Designing a minibinder against a Runella FecR domain protein

A glutamate on one of the target's strands stands out at this site, offering a negative charge beside a leucine-rich loop. The target is a FecR domain-containing protein from Runella, possibly a single domain of it, and the binder is a helical protein of 84 residues.

Target sequence: MKAVSLFLVVQLFIYSVKAQDFFKVKAGEEPKKAIPATLQYLHPQFQTGKVVFLNGTTSVAQLNYNLLLSEIHFINNNKDTLSLANEQLIKEIFVGSQQFIFDAKYGYLLIEPAPESLIRLGTKQELRVTNVERVGGYQQSLGATSTKSYSSFSNGNASVQKLDPKGDVVFRKYGIHFFIDQNNRCYKTTKSSLHKIFPKYKKQIDSYLQENTIDFQNEKDLNDIIQFCRQFT

Starting design: MSELRRALAELLEVLERVAEERGQTRLASRVRSYRQAAREYGDMDDDDAKIAFSNLAFKVFILGGGLKDAELDRRFRKVEAAIS

Predicted structure:
Amino acid sequence: MKAVSLFLVVQLFIYSVKAQDFFKVKAGEEPKKAIPATLQYLHPQFQTGKVVFLNGTTSVAQLNYNLLLSEIHFINNNKDTLSLANEQLIKEIFVGSQQFIFDAKYGYLLIEPAPESLIRLGTKQELRVTNVERVGGYQQSLGATSTKSYSSFSNGNASVQKLDPKGDVVFRKYGIHFFIDQNNRCYKTTKSSLHKIFPKYKKQIDSYLQENTIDFQNEKDLNDIIQFCRQFT
Amino acid sequence: MSELRRALAELLEVLERVAEERGQTRLASRVRSYRQAAREYGDMDDDDAKIAFSNLAFKVFILGGGLKDAELDRRFRKVEAAIS
Repeated sequence: MKAVSLFLVVQLFIYSVKAQDFFKVKAGEEPKKAIPATLQYLHPQFQTGKVVFLNGTTSVAQLNYNLLLSEIHFINNNKDTLSLANEQLIKEIFVGSQQFIFDAKYGYLLIEPAPESLIRLGTKQELRVTNVERVGGYQQSLGATSTKSYSSFSNGNASVQKLDPKGDVVFRKYGIHFFIDQNNRCYKTTKSSLHKIFPKYKKQIDSYLQENTIDFQNEKDLNDIIQFCRQFT
Repeated sequence: MSELRRALAELLEVLERVAEERGQTRLASRVRSYRQAAREYGDMDDDDAKIAFSNLAFKVFILGGGLKDAELDRRFRKVEAAIS
């Protein structure tokens, strides 16, 4: 029983991770209807959560994050699923134990659990379009050509996508990282952003980057430079 | 950037009207919220505003791109051209 149970758990974990990262929407289909809800939402079920407003008031609701629309949704008393509105008035949202903030240009960002006084990692999770139909297959296109002309908007999705539904469209889960300062300002993950956040410590940051290879697209490397920068707070 | 802002504002106006004509009151309400958000992007610098407008255009396409209406289609094409 023990060895069989461990084997089943490992197999289920592996298959769950690999089976759920993209979905093809056929020409003429509406993405919101075609994409399964389990791929559209961060959580399989809405969770009890809290919206904290800038004026200090709070609202409790059943919340989830929609990856397709990059929005927080809630369930009202009539069992309708609605989007949060007036996001400029929101300080933070908790979906279960997960903290989100709203940024006017980037939208909702999932924030790592760390004190607000520290530089933090924020992540925008979204379904992003890749243009695989022009290359004849999702496997070849996703690896080779799917990002060339459409990756020019690296912090947004679909803004350069064709709004013409003549071809099939692939949606893929992506995470985009940001630095979050103590005032909840959001910055692209670059050296220049670190200089803006820590203007008195530019030389120390530059020395660190000379001695340590940091890929600003890699979460582990971002955590390393963030931990280094926390000494400046 | 003024062309993207204008094209998107016009698209949102048409989408709100089409949604109301079809009795899709929840869509119309969401579009009104998007119109309010778009007015506030004018305070951003141009690079930030372009990001915000592009993200909003994507949401509008997801919510309204499947509606069959000739003027709506034309407005979607104008926004797509302004992003490119």

All structures and binding outcomes here are computer predictions, not measurements. Each trial is compared with the working design, the best so far. Target residues are marked as such, and all others belong to the binder.

Q: What does Y41R+I51V do to the starting design?

A: It ranks worse. In helix 2, position 41 only grazes the target with either side chain. In helix 3, I51 rests against target K105 and Y106, whereas the shorter valine just brushes K105. The binder shifts, and R26 and Y34 lose their polar links to target D80 and E71. Reduced packing may contribute.

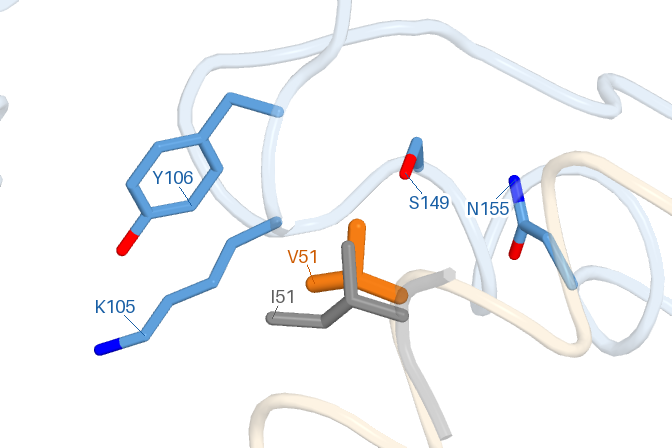
I51V near target K105 and Y106, with the old side chain gray, the new one orange and target residues blue. Only one of the repeated predictions is pictured each time, with dashes for its possible hydrogen bonds; the text follows the consensus of the predictions, so the two can differ.

Q: How does M44S+D48P fare?

A: Far worse, and the model cannot place the binder reliably. Loop residue M44 had covered target A104 and K105, while D48 in helix 3 formed a salt bridge with that lysine. Serine offers little packing, and proline removes the charge and may distort the helix.

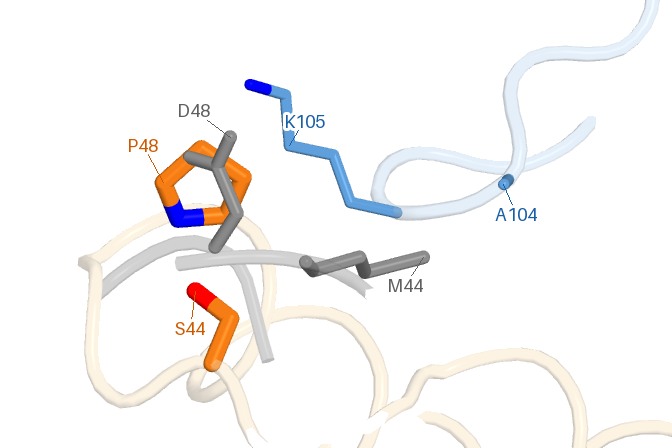
M44S+D48P laid onto the earlier pose, beside target A104 and K105.

Q: What about E80D+I83L in helix 4?

A: The ranking is about the same. Position 80 trades target K162 and L163 for S159 and V160, and position 83 loses its hold on target F153 and V160. These contacts seem open to rearrangement.

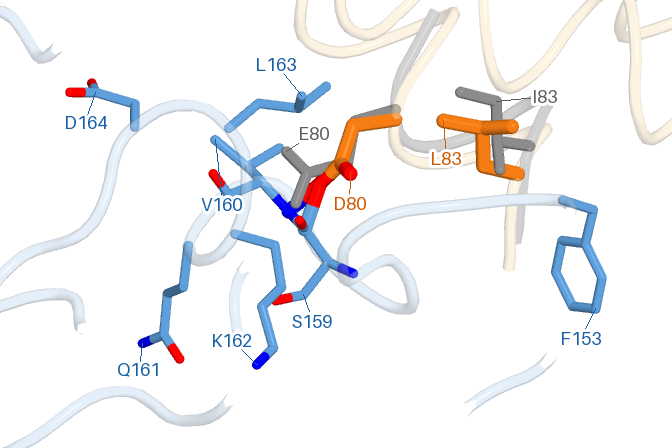
E80D+I83L with target F153, S159, V160, K162 and L163.

Q: And E80Q+I83R at the same positions?

A: This pair ranks worse. Q80 keeps the glutamate's contacts and adds a hydrogen bond to the backbone of target L163. R83 only skims the target, so replacing isoleucine's hydrophobic packing with a charge may be the cost.

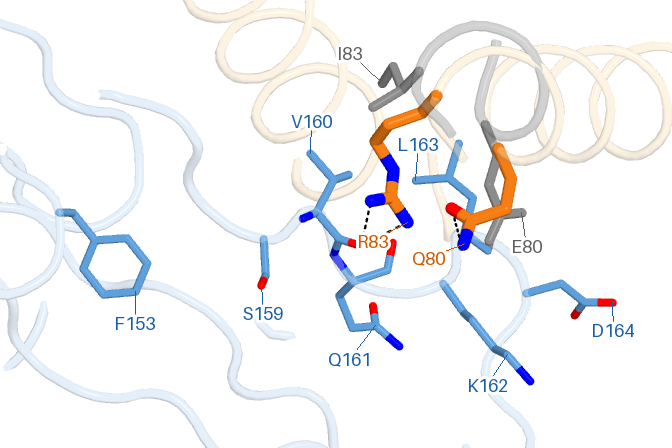
E80Q+I83R with target F153, V160, K162 and L163.

Q: What happens with K50S+L63F in helix 3?

A: It ranks far worse, with no dependable binding pose. K50 had hardly met target F153, but L63 lay against target K32 and L69. A rigid aromatic ring may not fit there, though the serine could also matter.

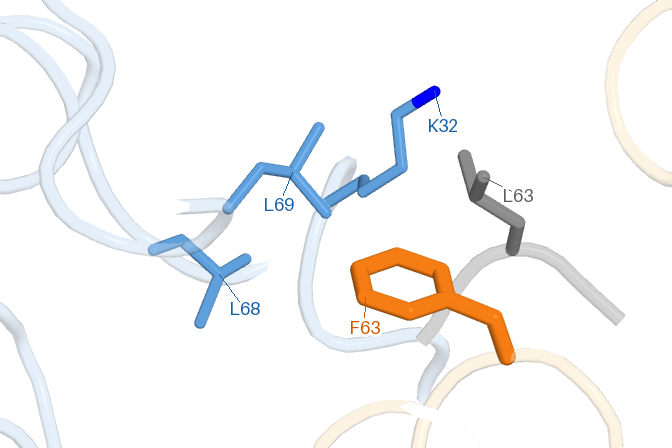
L63F beside target K32, L68 and L69.

Q: What comes of N55R+F58R, also in helix 3?

A: It ranks better and becomes the working design. N55 hydrogen-bonded to the backbone of target K105. R55 keeps that bond, adds one to the backbone of target A104, and lies along target F102, Y106 and G107, despite the positive target K124 nearby.

Position 58 gives up packing against target N157, Q161 and F171 for a salt bridge with target E126 and hydrogen bonds to the backbone of target L68 and L127. Arginine's reach and multiple hydrogen-bond donors plausibly suit both places, but the credit cannot be divided.

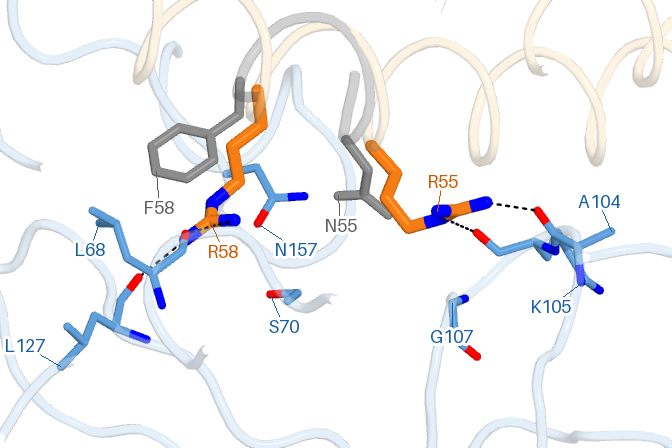
N55R+F58R among target L68, A104, K105, G107 and L127.

Q: Where does R55L+F61L rank?

A: Far worse. L55 touches target A158 instead of the arginine's partners, and its side chain cannot form hydrogen bonds. Position 61, further along helix 3, merely grazes target Q161 before and after, making position 55 the likelier cause.

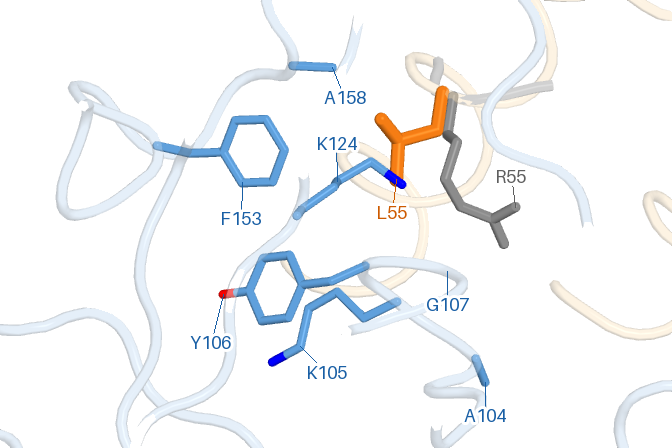
R55L with target A104, K105, Y106 and A158.

Q: What is the effect of E40I+I83L?

A: It ranks better, and both substitutions join the working design. In helix 2, I40 settles against target Q88, which the glutamate only brushed. L83 meets target V160, where I83 no longer had lasting contact, and Y41 now rests on target A104. Added nonpolar packing may explain the gain, though I83L brought none when paired with E80D.

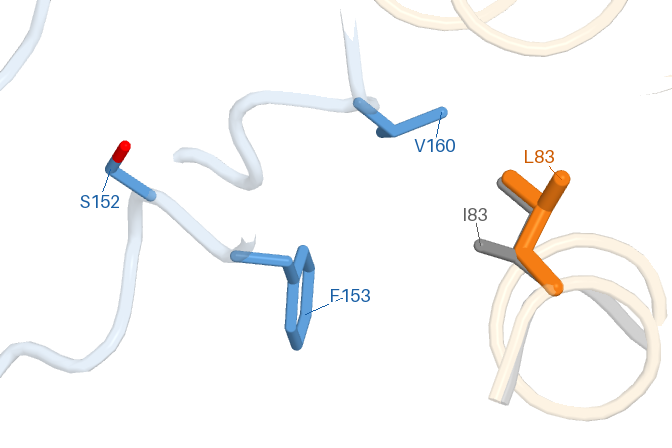
I83L near target F153 and V160.

Q: How does K50H+F61W compare?

A: It ranks about level. Neither residue at 50 engages the target. F61 leaned on target K162, while W61 spreads across target V129, L163, P165 and F171 and hydrogen-bonds to the L163 backbone. The larger footprint brings no predicted advantage.

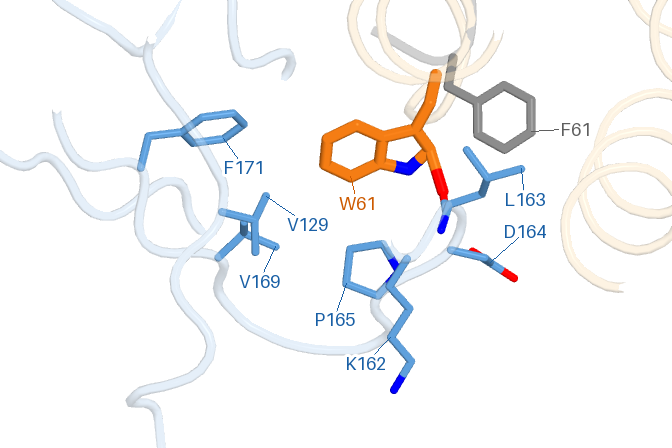
F61W with target V129, K162, L163, P165 and F171.

Q: What follows from M44I+R55N?

A: The design ranks far worse and changes pose. I44 loses the methionine's contact with target A104. N55 retains only the backbone bond to target K105, apparently too short to cover the arginine's patch. Either loss could be responsible.

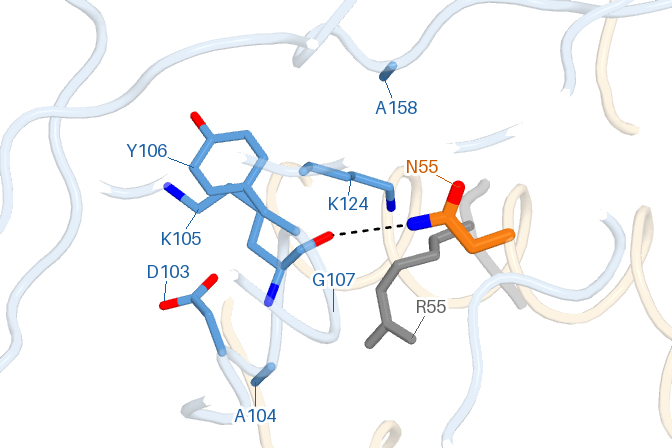
R55N beside target A104, K105, Y106 and G107.

Q: What does D47E+K50H do?

A: The ranking holds steady. Both helix 3 positions lack persistent target contact before and after, which probably explains the tolerance.

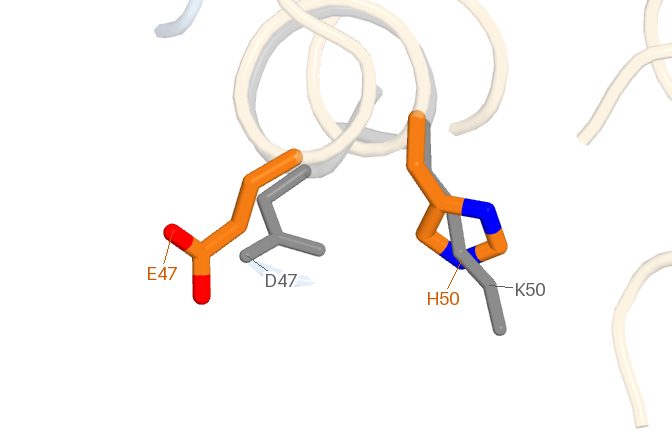
D47E+K50H, with no target residue close enough to draw.

Q: And R5A+A82L?

A: Again there is little change. These positions, in helices 1 and 4, stay clear of the interface with either side chain.

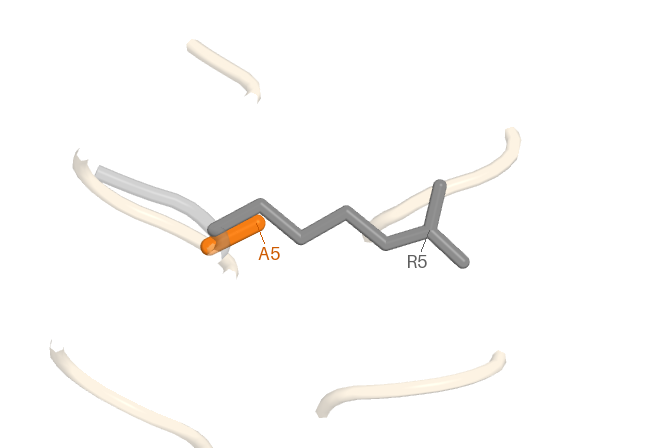
R5A, with no target residue near enough to show.

Q: How does S29R+F61W turn out?

A: It roughly ties with the working design. Position 29 in helix 2 finds no regular partner as serine or arginine. W61 leaves target K162 for L163 and F171 and bonds to the backbone of target Q161, once more without benefit.

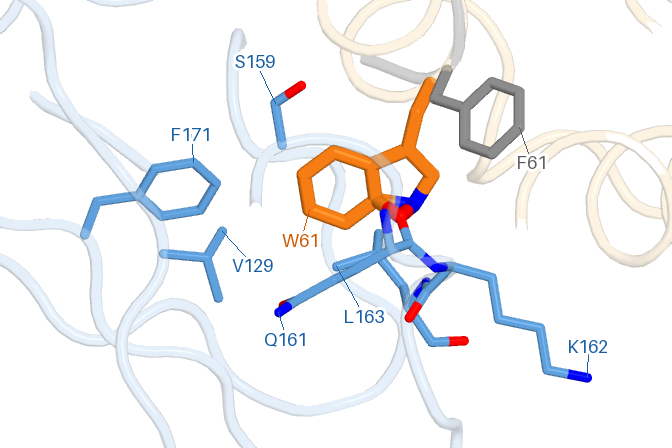
F61W with target Q161, K162, L163 and F171.

Q: What happens with R30W+D48T?

A: It ranks far worse. R30 in helix 2 loses its salt bridge to target E71, which tryptophan scarcely reaches. T48 still touches target K105 but cannot pair with its charge. The binder moves, R26 pairs with target E71, and Y34 loses its bond there. The original charge pairs may help set the pose.

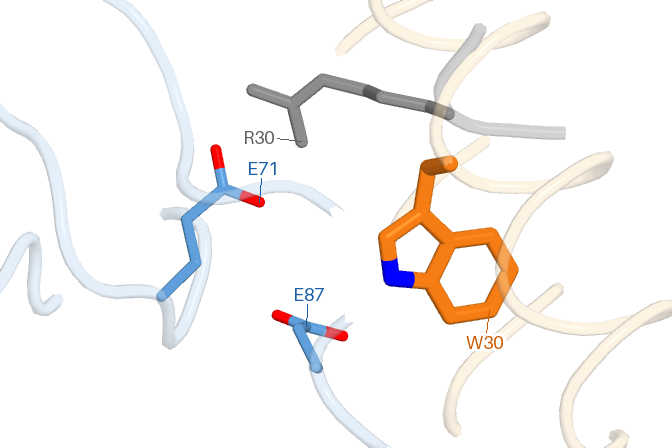
R30W near target E71 and E87, with the old binder laid onto the new pose.

Q: What about Q36L+I62V?

A: This ranks worse. In helix 2, leucine cannot make Q36's hydrogen bond to target N86. In helix 3, V62 still meets target L68 and L69, with less bulk than isoleucine. Y41 and R55 also lose some packing, so the cause may be shared.

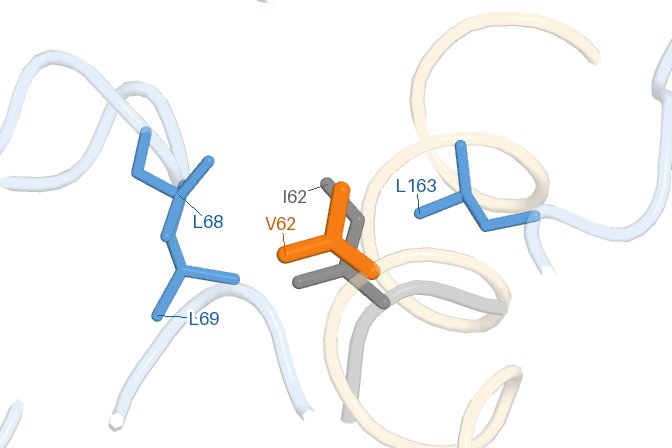
I62V beside target L68 and L69.

Q: How does R55K+F61W fare?

A: Far worse, with a displaced binder. K55 keeps the unfavorable proximity to target K124 but loses the arginine's packing and backbone bonds. W61 lies against target P31 and F171 and bonds to the backbone of target K162. Since F61W was tolerated in other pairings, the lysine is the main suspect, suggesting that positive charge alone is insufficient.

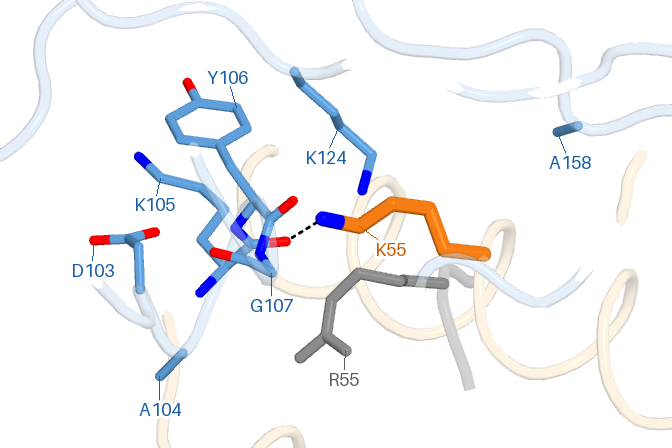
R55K with target A104, K105, Y106 and K124.

The best design overall carries E40I+N55R+F58R+I83L. It ranks far better than the start, with a confidently predicted interface.

Final design: MSELRRALAELLEVLERVAEERGQTRLASRVRSYRQAARIYGDMDDDDAKIAFSRLARKVFILGGGLKDAELDRRFRKVEAALS

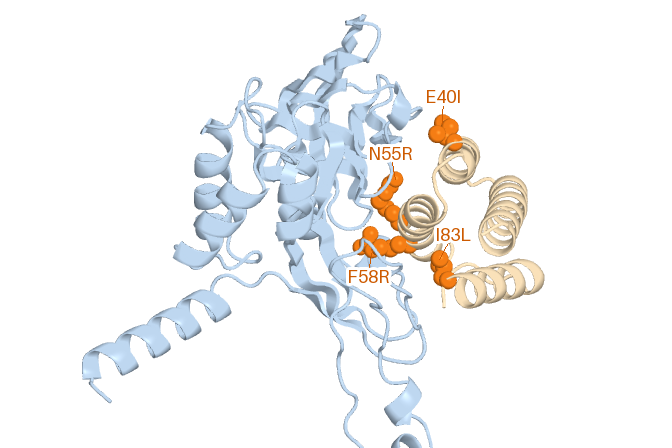
The final complex, with the target pale blue, the binder pale orange and side chains that differ from the start as orange spheres.

Q: What does this target want from a binder?

A: The predictions favor arginine at 55, lying along target F102, Y106 and G107 and bonding to the neighboring backbone, together with arginine at 58 facing target E126. They also favor keeping the polar network: R26 with target D80, R30, Y34 and K59 with target E71, Q36 with target N86, and D48 with target K105.

Nonpolar packing completes the modelled interface: I40 against target Q88, Y41 and M44 against target A104, I51 against target K105 and Y106, I62 and L63 against target L69, and L83 against target V160. Positions 5, 29, 47, 50 and 82 tolerate some change, and tryptophan at 61 offers no advantage.

Because substitutions came in pairs, individual warnings are inferences. The predictions argue most consistently against leucine, asparagine or lysine in place of R55. They also discourage removing the charges at 30 and 48 or the hydrogen bond at 36, replacing M44, shrinking I51 or I62, and placing phenylalanine at 63 or arginine at 83.